Redesigning a nanobody against a GST N-terminal domain-containing protein

The target is a GST N-terminal domain-containing protein from Oceanospirillaceae: MKYALYYYDSCPFCQRVLRVLPNVNVPVEKRNVAQHAHFRNEQYAATHRTTVPCLLIEDGDQQQWMFESADIIRYLQTL

The starting nanobody, numbered sequentially rather than by an antibody scheme: ELQLVESGGGLVQAGGSLTVSCAASGRTLSIIVLAWSRQAPGKERELVAGIIVGGLANYADTVKGRFTISRDNAKNTLYLQMNSLKPEDTAMYYCAAGNVGGFLRLSDYKYWGQGTQVTVSG

Backbone model:
Amino acid sequence: MKYALYYYDSCPFCQRVLRVLPNVNVPVEKRNVAQHAHFRNEQYAATHRTTVPCLLIEDGDQQQWMFESADIIRYLQTL
Amino acid sequence: ELQLVESGGGLVQAGGSLTVSCAASGRTLSIIVLAWSRQAPGKERELVAGIIVGGLANYADTVKGRFTISRDNAKNTLYLQMNSLKPEDTAMYYCAAGNVGGFLRLSDYKYWGQGTQVTVSG
């Protein structure tokens, strides 16, 4: 399993997810969509959405693009 | 590609219990979100429950505490255990799958089964 968080710093819901990351027992790559347009572009290409936070979960070829900060936090806390 | 087939629907008395099943074939389901939705006659389809890898589940408020969603990855099967059934639970129940979004949006689910009818008599 690989994990990447799509976010930008001024987003209040993103900050809620970022605050739990130090307690998550797996590596989560941070992908700042405001600083790097290619992250925004890849999220949109896969999901047709630009909203953040968004968690990408990868298992080999399979991807899950999870939205909603509350769901993301609950999922990360199970890891 | 991914195919979903529901079964286990039927007639049950109010207060009773029923389990519906959804067999998935055609692809591995390691991290895909699976869900149950339902549609009563003349009403819009609504999400009932969803489940992701690791077993995290979300429920609609109308079924919380009465329904339990589960998945068996070895059998590629999704289940919905329905307890304390009410006449308003009468609907066609559809299995669904998606890899974008969360539990909250019906439009996030790309793959759908044909449905299985659940009828709750009062």

All structures and changes in binding described here are computed predictions, and none has been confirmed by measurement.

The first step makes two substitutions in the binder, I31→H in CDR1 and G101→L in CDR3. In this variant, predicted recognition of the target is far poorer than at the start. I31 originally nestles among target M1, I57, E58, D59, Q62, Q63 and Q64, while G101 forms a main-chain hydrogen bond with target W65. The variant has no reliable bound arrangement. A polar ring may fit the first site badly, or leucine may crowd the backbone pairing at the second.

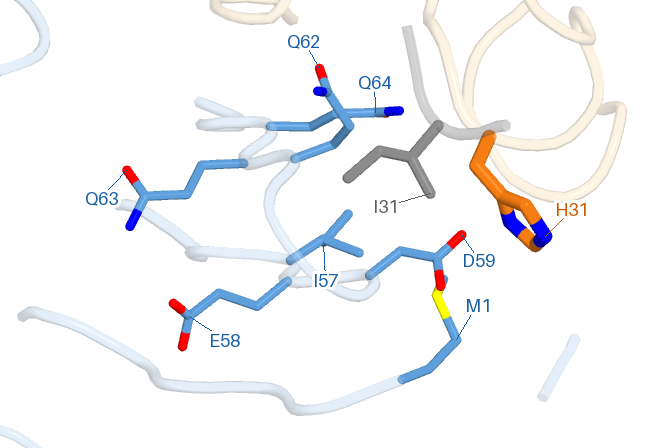
I31→H beside target M1, I57 to D59 and Q62 to Q64, with the old side chain gray, the new one orange and target residues blue. Throughout, dashed lines are the polar contacts of just the one model drawn; the text counts only contacts that most of the models share.

The next step tries I52→L in CDR2 of the starting sequence. It is likely a large setback. I52 only grazes target M66, yet with leucine the nanobody can no longer be placed with confidence. So faint a contact does not explain so large an effect.

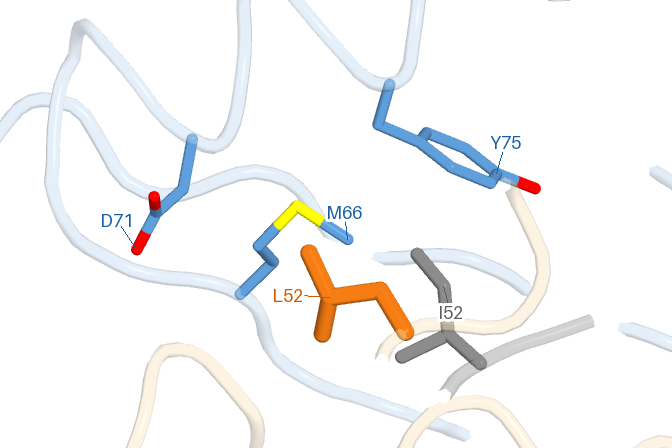
I52→L with target M66, D71 and Y75.

In silico, G98→S with D108→G, both in CDR3, should lower affinity for the target. G98 hardly reaches target Q64, but D108 forms a salt bridge with target R49, which glycine cannot do. Losing that charge pair is a plausible cause, although the variant's placement is uncertain and neither substitution is tested alone. The starting sequence remains the working design.

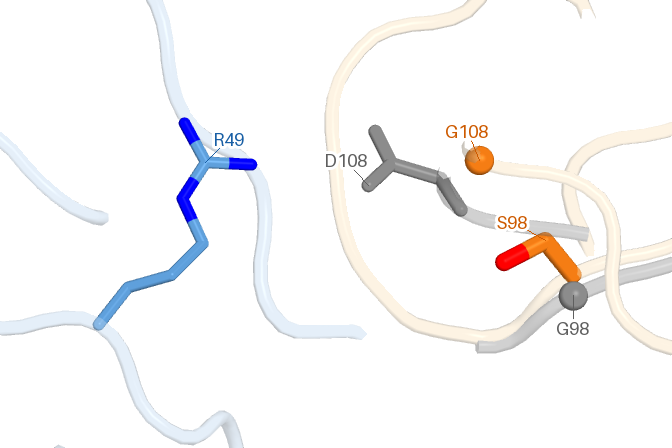
G98→S and D108→G with target R49.

In the G98→T variant, predicted recognition of the target is improved over the working design. Threonine only brushes target Q64, as glycine did, so the contacts offer no explanation. Its branched side chain restricts the backbone and might steady the base of CDR3. T98 joins the working design.

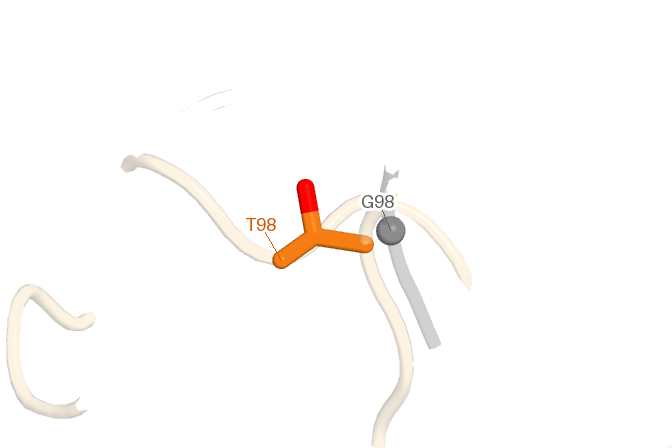
G98→T, with no target residue near enough to be drawn.

Pairing I52→L with N58→K in CDR2 is likely an improvement. N58 hydrogen-bonds to target D71 and R74, both in a helix. Lysine instead makes a salt bridge with that aspartate, which may outweigh sitting near the arginine's like charge. Binder position 52, which by now rests on target Y75, shifts to target D71.

Both substitutions are kept. Leucine fared badly alone in the starting sequence, so either its effect depends on T98 or K58, or the lysine more than covers its cost.

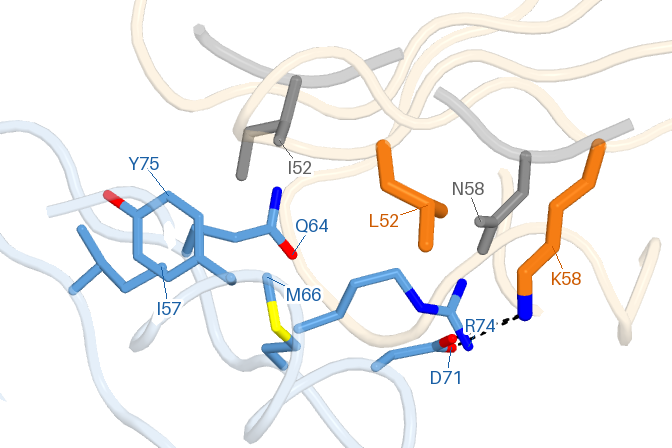
N58→K and I52→L with target residues including D71, R74 and Y75.

In silico, V33→S in CDR1 should leave affinity about where it is. Valine makes only glancing contact with target Q64, whereas serine hydrogen-bonds to it. Binder L56 and F103 also settle against target D71, while binder R105 leaves target R49. A new hydrogen bond may only repay the cost of taking its partners out of water. The working design keeps V33.

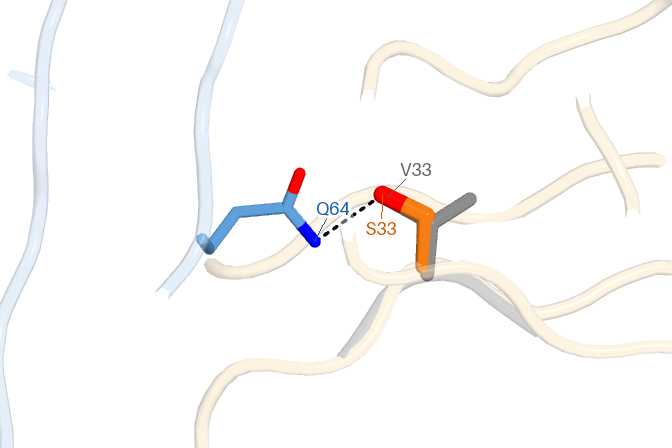
V33→S with target Q64.

In the variant with G54→A in CDR2 and R105→K in CDR3, recognition is predicted to improve. G54 lightly touches target Y75, and R105 lies against target R49, putting two positive charges together. Neither new residue holds a lasting contact. Nearby, binder L52 and L56 now lean on target Y75, and V33 replaces V53 against target Q64. Relief of charge repulsion could be responsible, as could the repacking of CDR2. Both substitutions are carried forward.

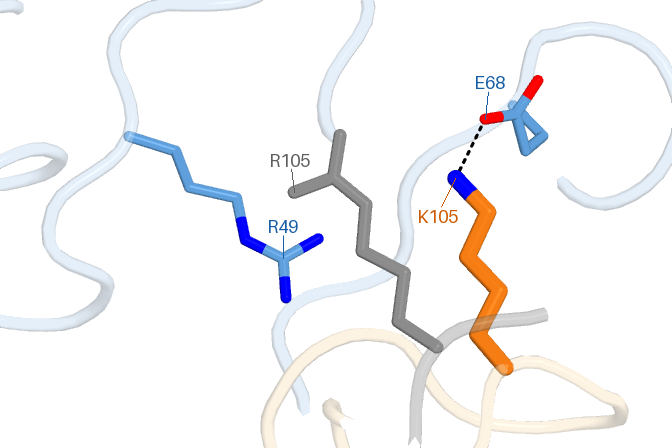
R105→K with target R49 and E68.

L52→W with L56→I is likely a major setback. Both leucines rest on target Y75, and L56 also lies along target R74. Tryptophan merely skims target Q64, M66 and D71, while isoleucine sits against target D71 and R74. Neither holds the tyrosine, and binder T28 and T98 lose hydrogen bonds too. This suggests that the leucines' shape suits the aromatic ring, and both stay.

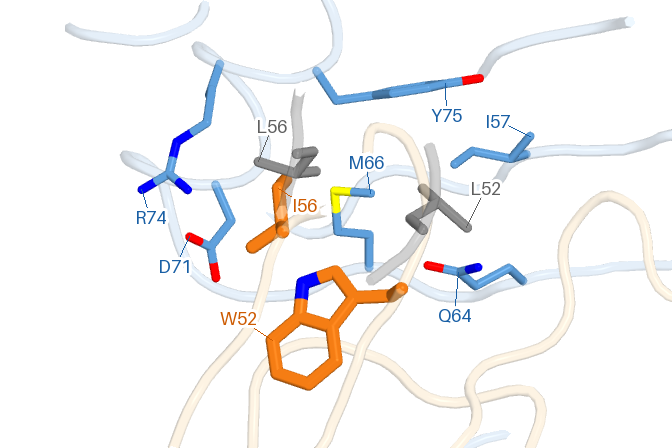
L52→W and L56→I with target residues including Q64, M66, D71, R74 and Y75.

In silico, G55→Y in CDR2 with V100→M in CDR3 should lower affinity. The backbone of G55 hydrogen-bonds to target R74, whereas tyrosine lies against target T78 and bonds there. V100 covers target T47 and W65 and makes a backbone hydrogen bond to target Q64. Methionine keeps the threonine contact but trades the others for target R49. Binder L52 also leaves target Y75. The new contacts seem not to repay the old, and the pair is dropped.

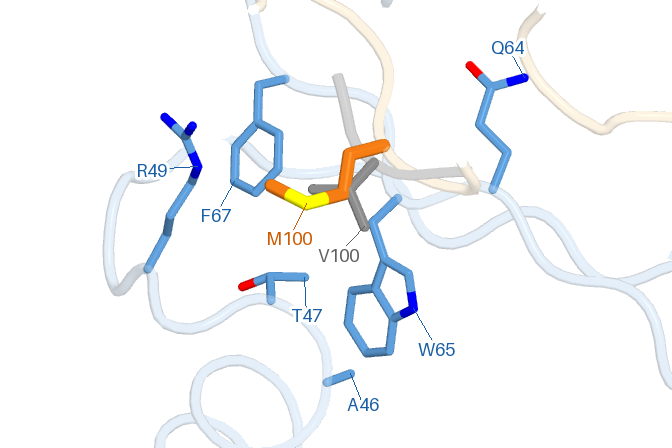
V100→M with target residues including T47, R49, Q64 and W65.

In the variant with I31→W and N99→Q, predicted recognition is far poorer than in the working design. I31 occupies its niche between target M1, I57 and Q64, and N99 in CDR3 pairs backbone to backbone with target W65. No dependable complex emerges for the variant. Tryptophan may be the wrong shape for that niche, though the longer glutamine could share the blame.

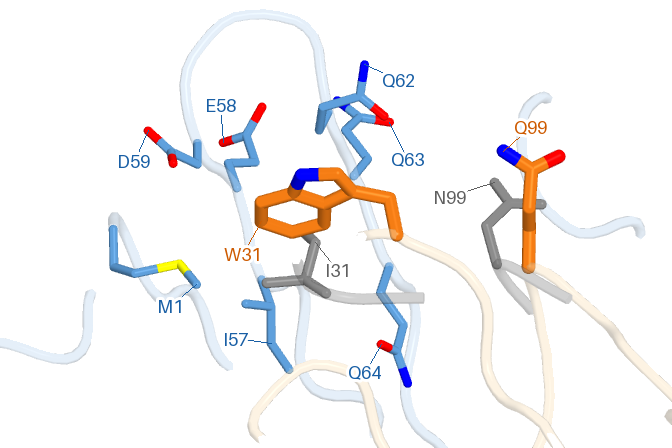
I31→W and N99→Q with target M1, I57 to D59 and Q62 to Q64.

G55→D with A57→W, both in CDR2, is likely a setback. Aspartate gives up glycine's backbone hydrogen bond to target R74 and scarcely reaches target T78. Tryptophan, for all its size, only grazes target R74, as alanine did. Both replacements tried for G55 lose the same bond, which hints that the loop needs glycine's flexibility to make it.

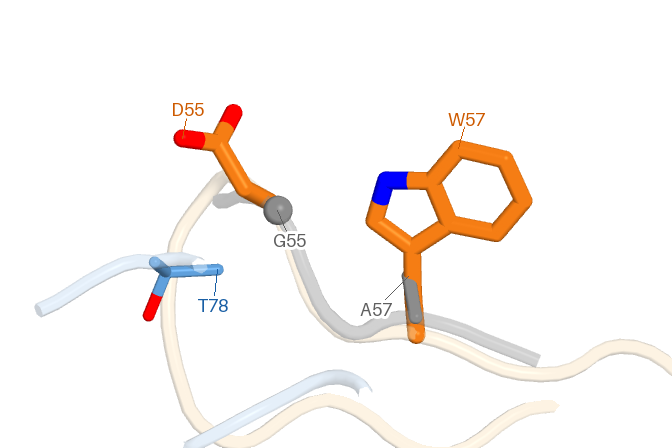
G55→D and A57→W with target T78.

In silico, L56→F should not appreciably alter affinity. Phenylalanine keeps leucine's contacts with target R74 and Y75 and adds target D71. Backbone hydrogen bonds around target Q64 are reshuffled, while binder V53 slips off target Y75 and binder T28 loses a bond to target Q62. Gains and losses appear to cancel, so the working design retains L56.

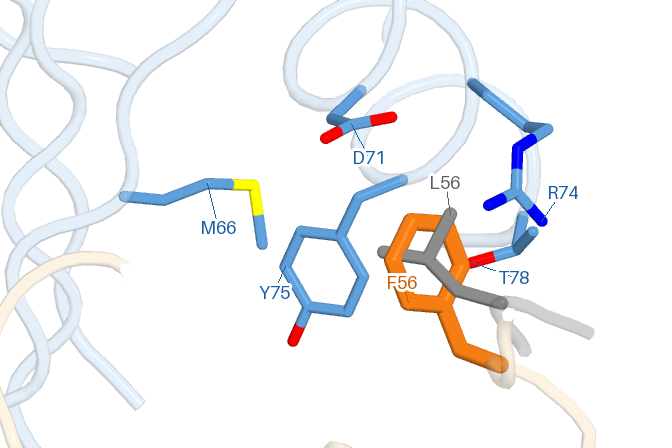
L56→F with target M66, D71, R74, Y75 and T78.

In the variant with T98→G and N99→R, computed recognition is far poorer. In the working design, T98 now makes a backbone hydrogen bond to target Q64, next to the pairing of N99 with target W65. The variant cannot be positioned reliably. Restoring glycine undoes an earlier gain and may loosen this stretch of CDR3, while the long, charged arginine may add a penalty of its own.

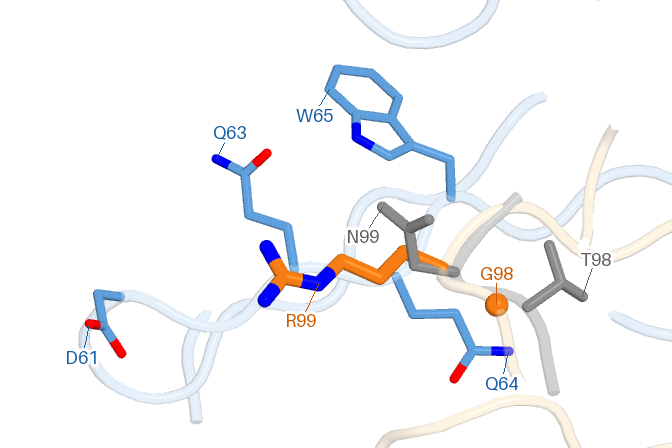
T98→G and N99→R with target D61, Q63, Q64 and W65.

L52→I with G101→A is likely a large setback. Isoleucine loses leucine's hold on target Y75 and only brushes target Q64 and M66. Alanine keeps the backbone bond to target W65, adds one to target F67, and presses against target Q64 and M66. However, binder T98 and V100 lose their backbone bonds to target Q64. Even a methyl group may displace this part of CDR3, but its effect cannot be separated from the change in CDR2.

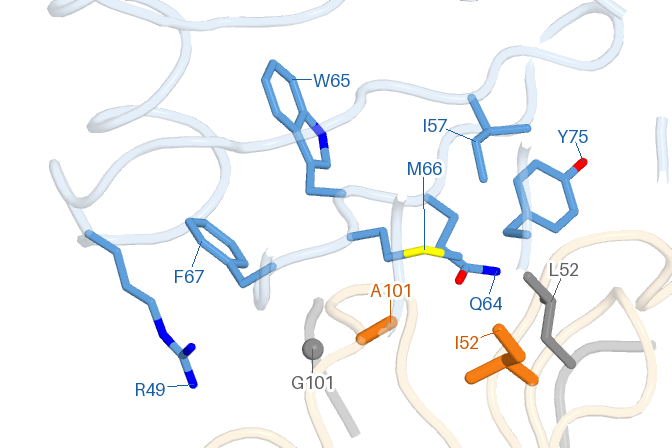
G101→A and L52→I with target residues including Q64, W65, M66, F67 and Y75.

In silico, V53→N in CDR2 should lower affinity. Valine sits against the ring of target Y75, while asparagine makes only marginal contact with it and with target T78. No other contacts change, making this a fairly clean sign that a compact nonpolar side chain suits the spot better than a polar amide.

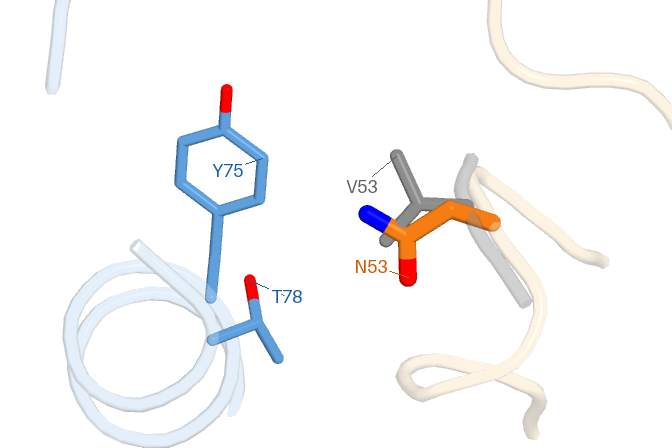
V53→N with target Y75 and T78.

In the F103→H variant, predicted recognition is poorer than in the working design. Either ring at this CDR3 position hardly meets target D71, so direct contact does not explain the result. Elsewhere, binder L52 and L56 come off target Y75 as A54 moves onto it. Phenylalanine may therefore matter indirectly, by helping to position CDR2.

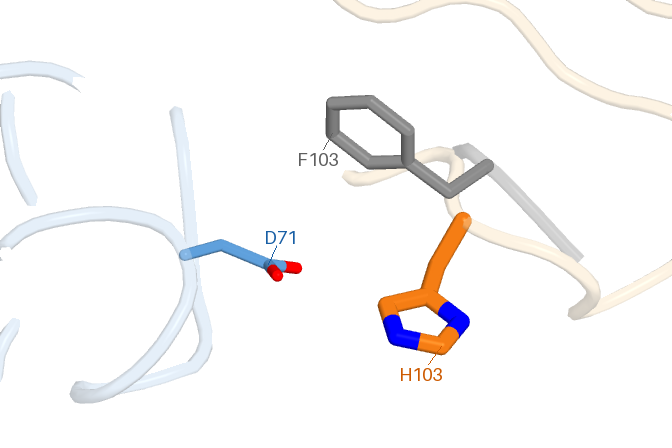
F103→H with target D71.

L52→Y is likely a major setback. The new tyrosine lies on target Q64 and M66 instead of target Y75. Binder V53 loses that ring too, and binder I31 and V33 each give up an interaction with target Q64. As with tryptophan earlier, a large aromatic side chain seems to point away from leucine's site and disturb its neighbors, and here the substitution is tested alone.

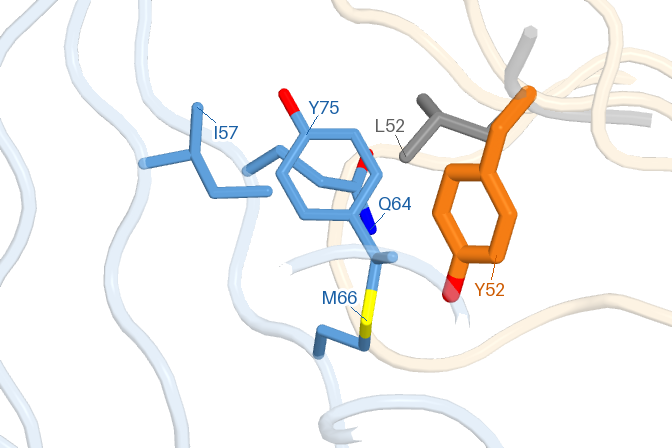
L52→Y with target I57, Q64, M66 and Y75.

In silico, R27→K with I31→L, both in CDR1, should lower affinity sharply. R27 hydrogen-bonds to target Q62, whereas lysine finds no stable partner. Leucine fills most of isoleucine's niche but loses target Q64, and its backbone bond moves to target Q62. Binder T28 and S30 also lose hydrogen bonds, to target Q62 and D59 respectively. Both swaps are chemically conservative, so this loop appears sensitive to exact shape.

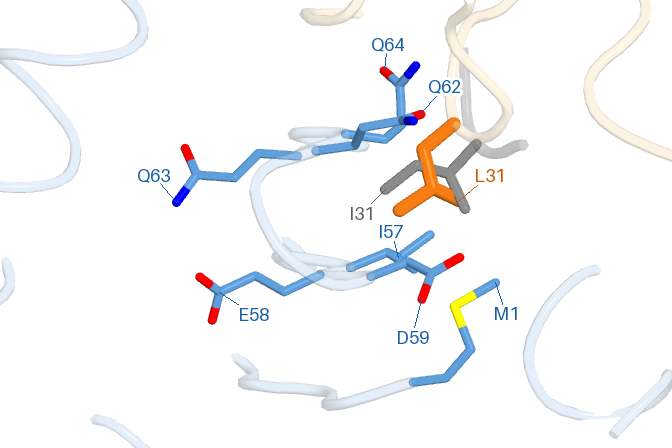
I31→L with target M1, I57 to D59 and Q62 to Q64.

In the V53→Y variant, predicted recognition is far poorer than in the working design. Tyrosine rests on target Y75 just as valine does, and nothing else is gained or lost, so the contacts leave the drop unexplained. Taken with the asparagine result, it suggests that this position needs to be both small and nonpolar.

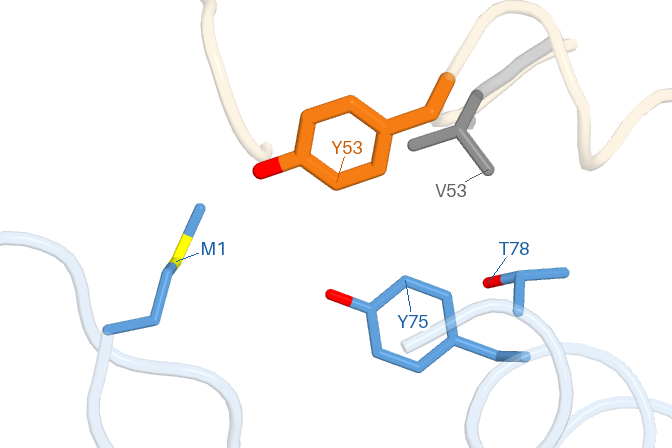
V53→Y with target M1, Y75 and T78.

The best design overall carries I52→L, G54→A, N58→K, G98→T and R105→K. It is predicted to bind far better than the starting nanobody, and its interface is modelled with confidence.

Its sequence is: ELQLVESGGGLVQAGGSLTVSCAASGRTLSIIVLAWSRQAPGKERELVAGILVAGLAKYADTVKGRFTISRDNAKNTLYLQMNSLKPEDTAMYYCAATNVGGFLKLSDYKYWGQGTQVTVSG

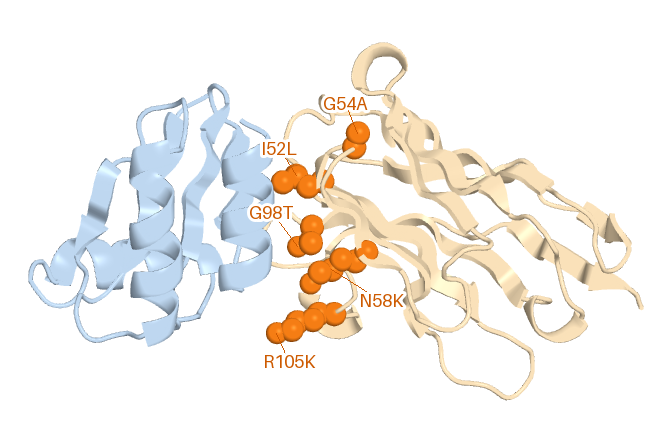
The whole final complex, with the target pale blue, the binder pale orange and the side chains that differ from the start shown as orange spheres.

Along the target's strands, the predictions favor a close fit and backbone hydrogen bonds. In CDR1, that means isoleucine at 31, with R27 and T28 bonding to target Q62 and S30 to target D59. In CDR3, it means threonine at 98, N99 and G101 pairing with the backbone of target W65, and a compact valine at 100 against target T47 and W65. Every variant that replaces I31 or G101 fares far worse, although each also carries a second substitution.

At the target helix, the predictions favor modest aliphatic side chains, with binder L52, V53 and L56 gathered around target Y75 and glycine at 55 offering its backbone to target R74. Phenylalanine is tolerated at binder position 56 and preferred to histidine at 103. The favored charges are complementary, with binder K58 facing target D71 and binder D108 facing target R49.

The predictions argue against large aromatics at binder positions 52 and 53, a polar amide at 53, and probably a positive side chain pressed against target R49. They also give little reason to add bulk merely for new contacts, which on this surface often come at the expense of existing ones.